# Fitting a helical minibinder to a Streptomyces PqqD family protein

A tryptophan at the end of a helix marks the binding site on our target, a PqqD family protein from Streptomyces. Around it lie nonpolar side chains, several acidic residues and a short loop. The effects on binding described here are inferred by computation, as are the structures, and none has been measured.

Target sequence: MSSIGWCRHFSDPALEVAVRVRPTPGVVAAAVDADGCLELRADYVAGSGRFRCGPVGTAMWIVLRRHDGDAGIAADTLAKLWNTAPENARADLDIWVEEMRDAGLLCVQPAP

Starting binder, 74 residues: NNEIAKEIIEKIKKMMSILMSAYRKVKREIRKLKKKGKENSEEYKELQKKLKKIEQIMSKKFFSYMLIIIKKLQ

Modelled complex:
């Protein structure tokens, strides 16, 4: 019997080409507010079910979703957008993804 | 005016790089404190306030400029 947690237990962040970072099922993006910040809603997550991204997190969400969860491509895009070293952009993204996973808003999946 | 637009874009990129560096330093200190279980400490609360200030600057100075740049990528 396979272990539970296909979103968490079968993913390996060190194998970036083998994984995708996608919203946890039930998480949807709401409208962007006046400050340009995205609000996420998670109807089945216990607690408030609403999370607001700062401007950096909003850019990361948009770019990550645009590239279907490919963290490598997303980090390269963010590096160009922010004029920052690629390794710094990737580290920034990894920390944000860790926070979003801890909040139950993203999961890391094996690539098909 | 191509040269003026390029100069403005380069200044925005430089300012963005500076703000991202400050954001990164604060974010990493917050992560260190969280891993130590110090989320209720005054140091953590002060860093969260600093992060919000950096984000406010980004939202006010750069989100409208970034939207202009994103439109020009088309």
């Amino acid at each position: 019997m396979s272990s539970i947690g296909w979103c968490r237990h079968f993913s390996d962040p060190a194998l970036e080409v083998a994984v995708r970072v996608r919203p946890t099922p039930g998480v949807v993006a709401a409208a962007v507010d006046a400050d340009g910040c995205l609000e996420l809603r998670a109807d089945y997550v216990a607690g408030s079910g609403r999370f607001r991204c700062g401007p950096v997190g909003t850019a990361m969400w948009i770019v990550l979703r645009r590239h279907d969860g490919d963290a490598g491509i997303a980090a390269d895009t963010l590096a160009k957008l922010w004029n920052t070293a690629p390794e710094n952009a990737r580290a920034d993204l990894d920390i944000w993804v860790e926070e979003m996973r801890d909040a139950g808003l993203l999961c890391v999946q094996p690539a098909p | 005016n191509n040269e003026i637009a390029k100069e403005i874009i380069e200044k925005i990129k430089k300012m963005m790089s500076i703000l991202m560096s400050a954001y990164r330093k604060v974010k990493r200190e917050i992560r260190k404190l969280k891993k130590k279980g110090k989320e209720n400490s005054e140091e953590y609360k002060e860093l969260q306030k600093k992060l919000k200030k950096i984000e406010q600057i980004m939202s006010k100075k750069f989100f409208s400029y970034m939207l202009i740049i994103i439109k020009k990528l088309q």

The binder's first helix sets M16 and M20 against that tryptophan, W82, and faces the target's D92, I95, E98 and E99 with a row of arginines and lysines. Its second helix lies over the target's G36, P55 and V56. Each mutant carries edits to the binder and is compared with the parent sequence, meaning the best design so far.

## Mutant 1: R31→F and Q74→R

Together, R31→F and Q74→R are predicted to strengthen binding. On the binder's first helix, R31 packs against the target's I95 and forms a salt bridge with E98. Phenylalanine gives up the charge pair but rests against both residues, plausibly shielding their nonpolar atoms. At the binder's C terminus, Q74 has no lasting contact, and R74 only grazes the target's R66.

The edits are not tested separately, so neither can take the credit. Both enter the parent sequence.

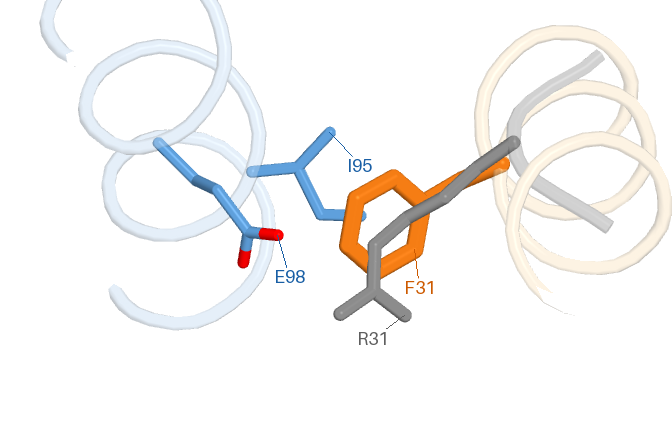
R31→F beside the target's I95 and E98, with the old side chain in gray, the new one in orange and target residues in blue. The close-ups each come from a single predicted structure, whose polar contacts are dashed; the description keeps to bonds found in a majority of the models.

## Mutant 2: K13→R

With K13→R, predicted affinity is essentially unchanged. The lysine, on the first helix, makes no steady contact, and arginine just brushes the target's K80. Exchanging one positive side chain for another at the rim seems to matter little, and K13 stays.

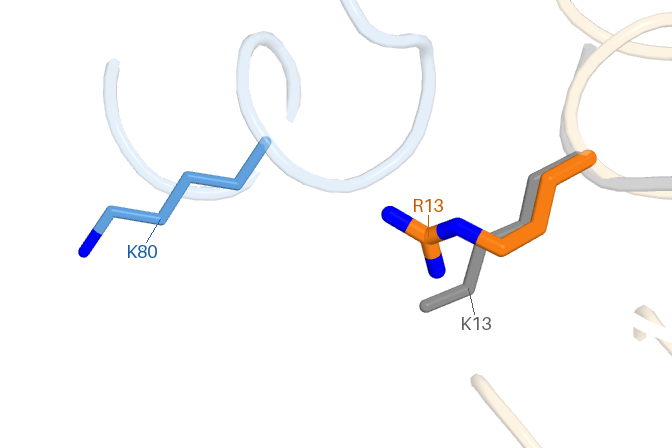
K13→R near the target's K80.

## Mutant 3: M58→F

M58→F is predicted to leave binding about as strong as before. Methionine and phenylalanine both pack from the second helix onto the target's P55 and V56, so this nonpolar patch appears to accept either a flexible chain or a ring. The parent sequence retains M58.

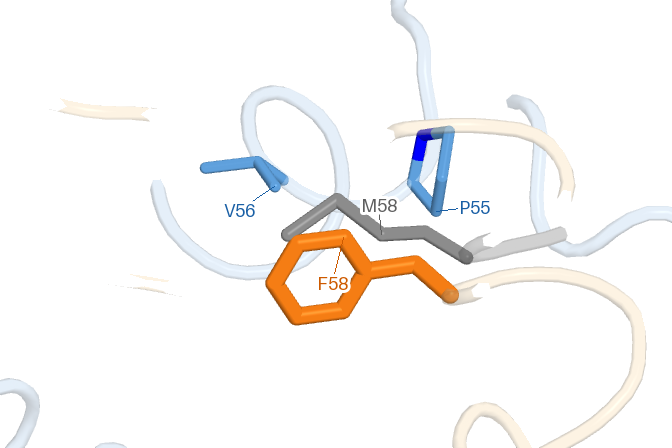
M58→F with the target's P55 and V56.

## Mutant 4: I9→V

Predicted affinity holds steady after I9→V. Neither side chain has a lasting contact with the target from this early position in the first helix, so removing one carbon has little to act on. The edit is not kept.

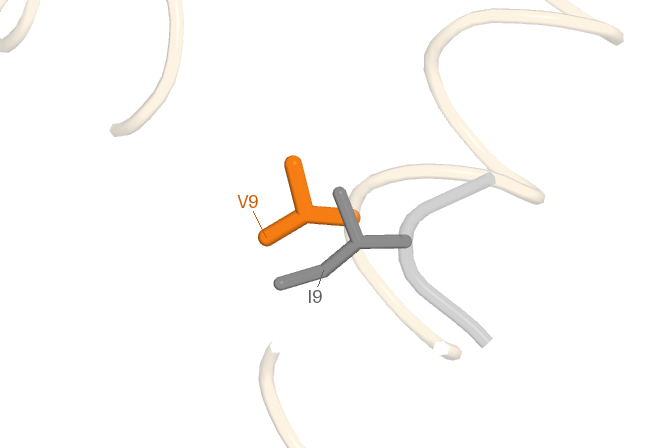
I9→V, with no target residue close enough to be drawn.

## Mutant 5: E55→I and F63→H

The pair E55→I and F63→H, both on the second helix, is predicted to weaken binding greatly. Isoleucine packs on the target's P55, as glutamate does. In the parent sequence, F63 lies across the target's loop at A34, D35 and G36. Histidine hydrogen-bonds to the A34 backbone and still meets D35, but loses G36.

A smaller, more polar ring may cover this loop poorly, although the isoleucine could also be responsible. Both edits are discarded.

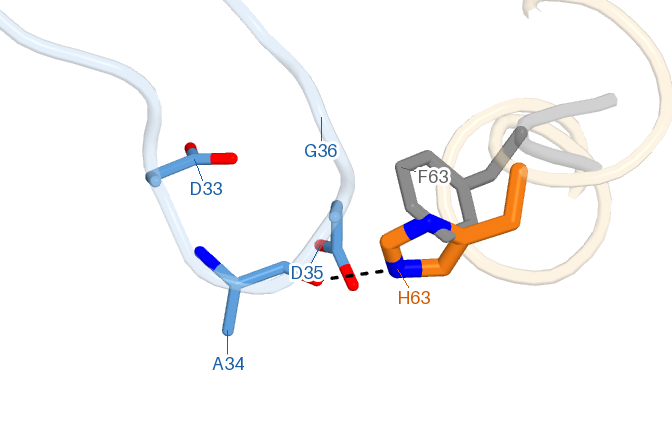
F63→H beside the target's D33, A34, D35 and G36.

## Mutant 6: Y23→F

Y23→F makes no appreciable difference to predicted affinity. With or without its hydroxyl, the ring on the first helix packs against the target's V56. The ring therefore seems to supply the contact, and Y23 remains.

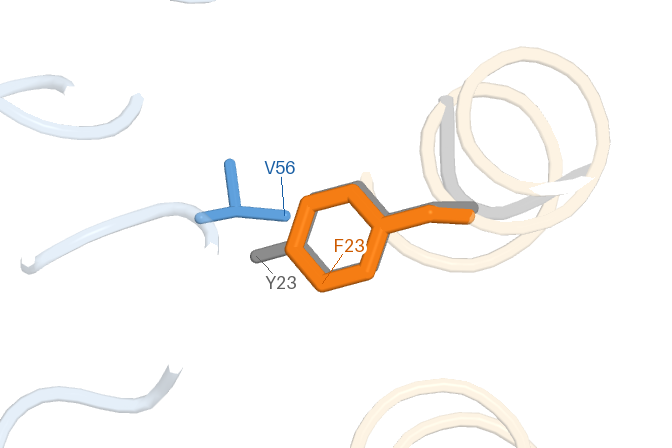
Y23→F next to the target's V56.

## Mutant 7: R24→Y and F31→Y

Predicted affinity decreases sharply when R24→Y and F31→Y are combined. In the parent sequence, R24 of the first helix packs against the target's N88 and D92 and forms a salt bridge with D92, while F31 covers I95 and E98. The mutant cannot be placed reliably on the target, so its contacts are unknown.

Tyrosine cannot reproduce the salt bridge, which makes position 24 a suspect, but this mutant does not separate the edits. Neither is kept.

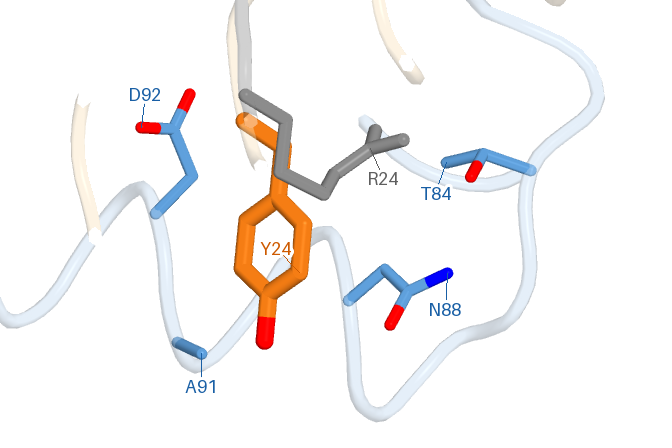
R24→Y with the target's T84, N88, A91 and D92.

## Mutant 8: R24→L

On its own, R24→L is predicted to diminish binding severely. Leucine is well suited to a helix, but it is shorter than arginine and has no charge to offer the target's D92. Again no dependable bound arrangement emerges, suggesting that nonpolar packing cannot replace the arginine's polar interaction. R24 stays.

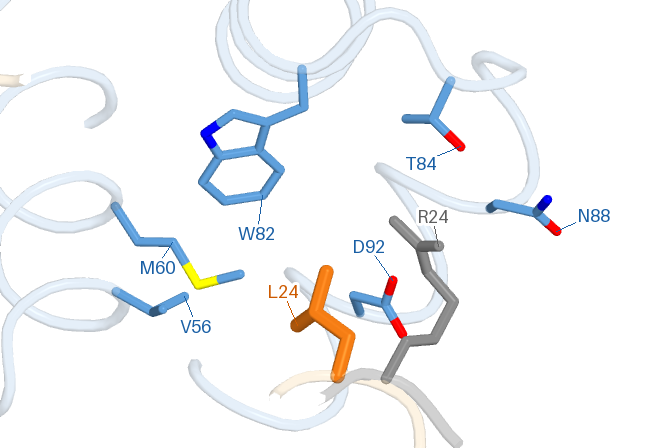
R24→L among the target's V56, M60, W82, T84, N88 and D92.

## Mutant 9: R28→G and F62→Y

For R28→G with F62→Y, predicted affinity is lower. One helical turn beyond R24, the binder's R28 forms a salt bridge with the target's D92 and a hydrogen bond to the N88 backbone. Glycine loses these, and its flexibility tends to destabilize helices. Position 62 of the second helix has no steady target contact with either ring.

The glycine is the likelier cause, though it is not tested alone. The parent sequence stands.

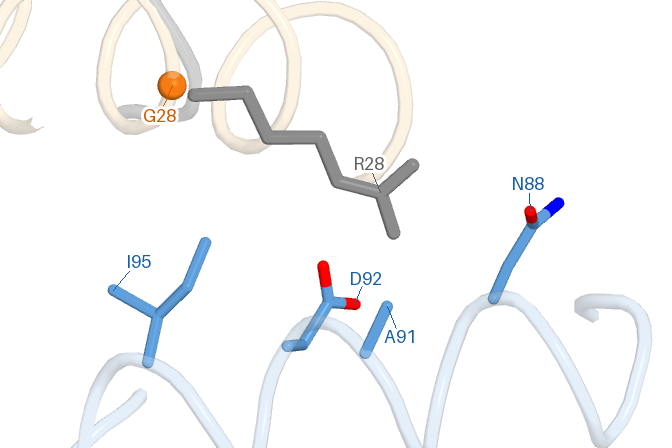
R28→G near the target's N88, A91, D92 and I95.

## Mutant 10: R24→Y

R24→Y, now alone, is predicted to weaken binding drastically. The arginine's salt bridge to the target's D92 is impossible for a neutral ring, and the complex has no trustworthy geometry. This edit is enough to account for mutant 7, leaving the effect of F31→Y unknown. It is dropped.

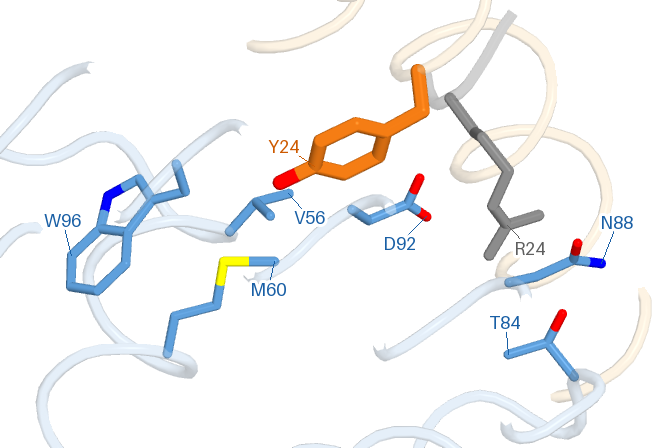
R24→Y among the target's V56, M60, T84, N88, D92 and W96.

## Mutant 11: R24→A

Predicted affinity is far lower with R24→A. The binder still docks, but alanine makes only a glancing contact with the target's D92, and both the salt bridge and the packing on N88 disappear. Because alanine is too small to crowd its neighbors, the likely common problem at this position is the loss of arginine's interactions. R24 is retained.

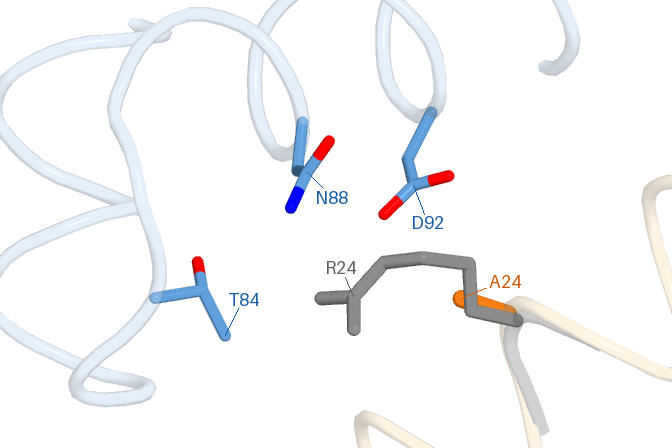
R24→A facing the target's T84, N88 and D92.

## Mutant 12: F63→W

F63→W is predicted to boost binding. Phenylalanine reaches only the target's loop, at A34, D35 and G36. Tryptophan leaves A34, keeps D35 and G36, and extends to V32 and to P55, T58 and I62 on the adjacent target helix. Nearby, the binder's S59 gains a hydrogen bond to the D35 backbone, and its M66 packs against the target's L81.

The larger ring appears to fill the space between loop and helix more completely. W63 joins the parent sequence.

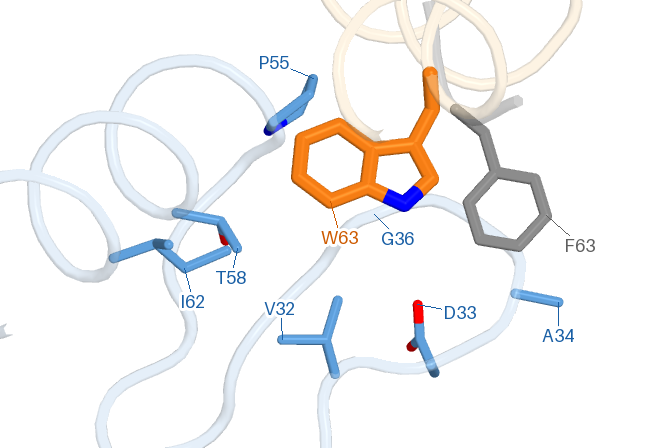
F63→W with the target's V32, D33, A34, G36, P55, T58 and I62.

## Mutant 13: R24→K

With R24→K, predicted affinity decreases steeply. Lysine preserves the positive charge that pairs with the target's D92, yet the binder finds no convincing placement. Arginine reaches farther, and its flat guanidinium group can donate hydrogen bonds in several directions. That geometry, together with the charge, would explain why none of the replacements tried can stand in for it. R24 remains.

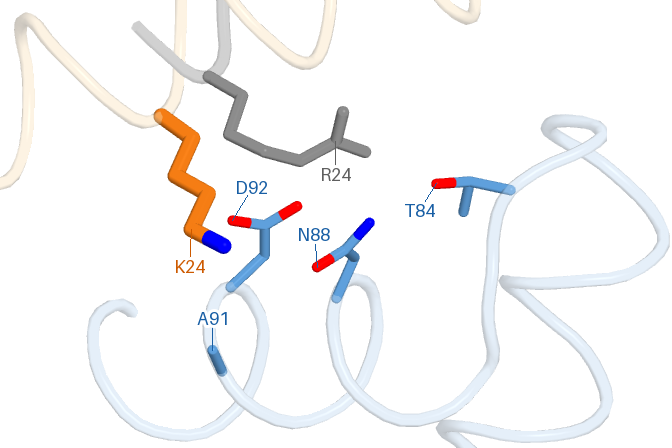
R24→K beside the target's T84, N88, A91 and D92.

## Mutant 14: M20→K

M20→K is predicted to diminish binding greatly. From the first helix, methionine packs against the target's V56 and W82, while the lysine mutant yields no reliable complex. The side chains are similar in length, but lysine would bring a charge into a nonpolar contact, probably at a high cost in lost hydration. The edit is set aside.

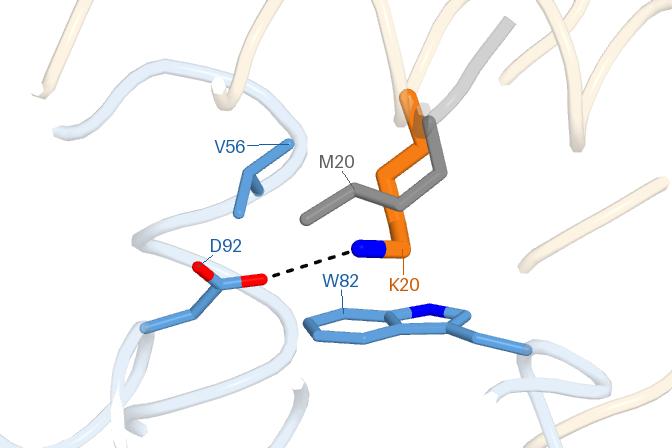
M20→K near the target's V56, W82 and D92.

## Mutant 15: E55→N

Predicted affinity increases with E55→N. Glutamate packs on the target's P55, whereas the shorter, neutral asparagine hardly reaches it. Elsewhere, the binder's R24 picks up a hydrogen bond to the target's T84, and W63 loses touch with the target's I62.

These contacts do not clearly explain the gain. A small polar residue may simply sit more comfortably at this edge. N55 is carried into the parent sequence.

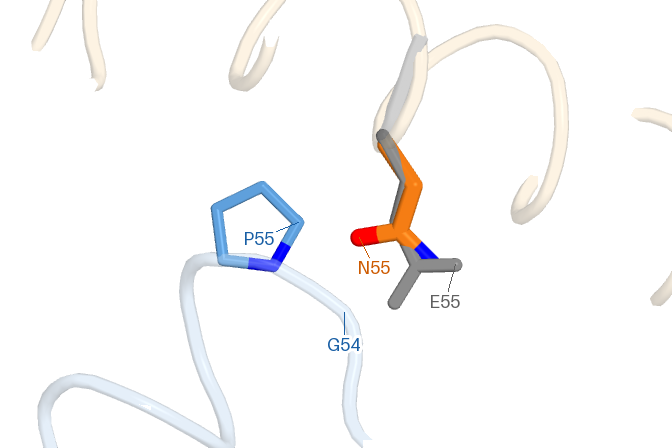
E55→N beside the target's G54 and P55.

## Mutant 16: R28→Q

R28→Q leaves predicted affinity about level. In the current parent sequence, R28 packs on the target's I95 and no longer pairs with D92. Glutamine touches I95 only lightly. The charge here thus seems dispensable in this setting, unlike that of the binder's R24, but with no gain the edit is not adopted.

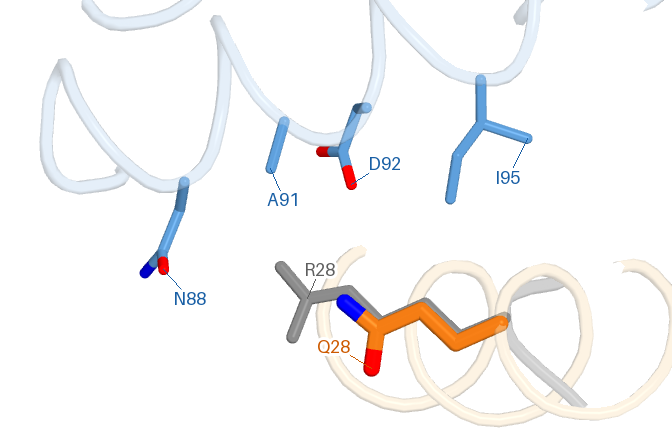
R28→Q with the target's N88, A91, D92 and I95.

## Mutant 17: R28→H and N55→Y

Combining R28→H with N55→Y is predicted to weaken binding substantially. Histidine keeps the arginine's packing on the target's I95 and adds a hydrogen bond to D92. Tyrosine packs on the target's P55 and V56, where asparagine makes little contact. Farther along the second helix, however, the binder's S59 stops packing on the target's D35, and L73 loses the target's K80 and L81.

A bulky residue at position 55 may shift that helix, though the histidine cannot be ruled out. New local contacts need not improve the interface as a whole, and neither edit is kept.

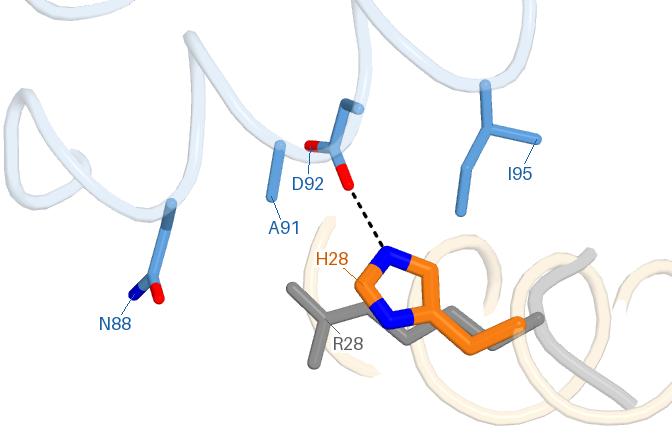
R28→H near the target's N88, A91, D92 and I95.

## What this target wants from a binder

The best design is mutant 15, which carries R31→F, E55→N, F63→W and Q74→R. Its predicted affinity is far higher than that of the starting binder, and its interface is modelled with confidence.

Final sequence: NNEIAKEIIEKIKKMMSILMSAYRKVKREIFKLKKKGKENSEEYKELQKKLKKINQIMSKKFWSYMLIIIKKLR

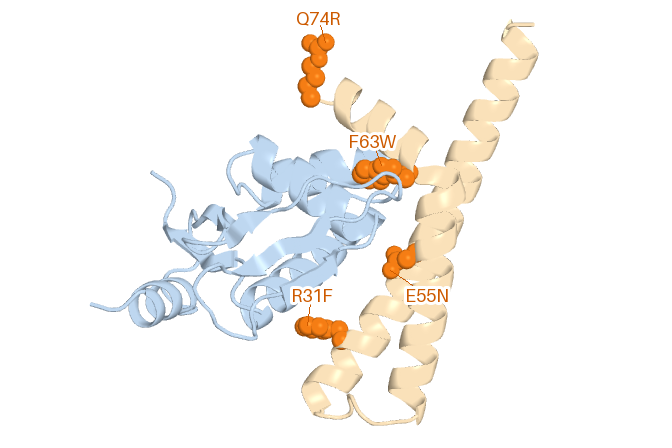
The final complex, with the target in pale blue, the binder in pale orange and side chains that differ from the start as orange spheres.

On the binder's first helix, the predictions favor arginine at position 24, where it pairs with the target's D92, packs on N88 and hydrogen-bonds to T84. They also favor nonpolar methionine at position 20, against the target's V56 and W82. Position 23 accepts tyrosine or phenylalanine, and position 28 arginine or glutamine. F31 covers the target's I95 and E98, though its benefit is seen only together with R74. The binder's K27 and K35 pair with the target's E99 and E98, but are not varied.

On the second helix, the predictions favor tryptophan at position 63, between the target's loop and helix, and small, polar asparagine at the edge position 55. Methionine or phenylalanine serves at position 58. The binder's M66, I69, I70 and L73, also unvaried, form a nonpolar face over the target's L81.

The predictions argue most clearly against replacing the binder's R24, even with lysine, and against placing a charge at position 20. Glycine at 28, histidine at 28 or 63, and isoleucine or tyrosine at 55 also call for caution, although each appears only in a double mutant with lower predicted affinity.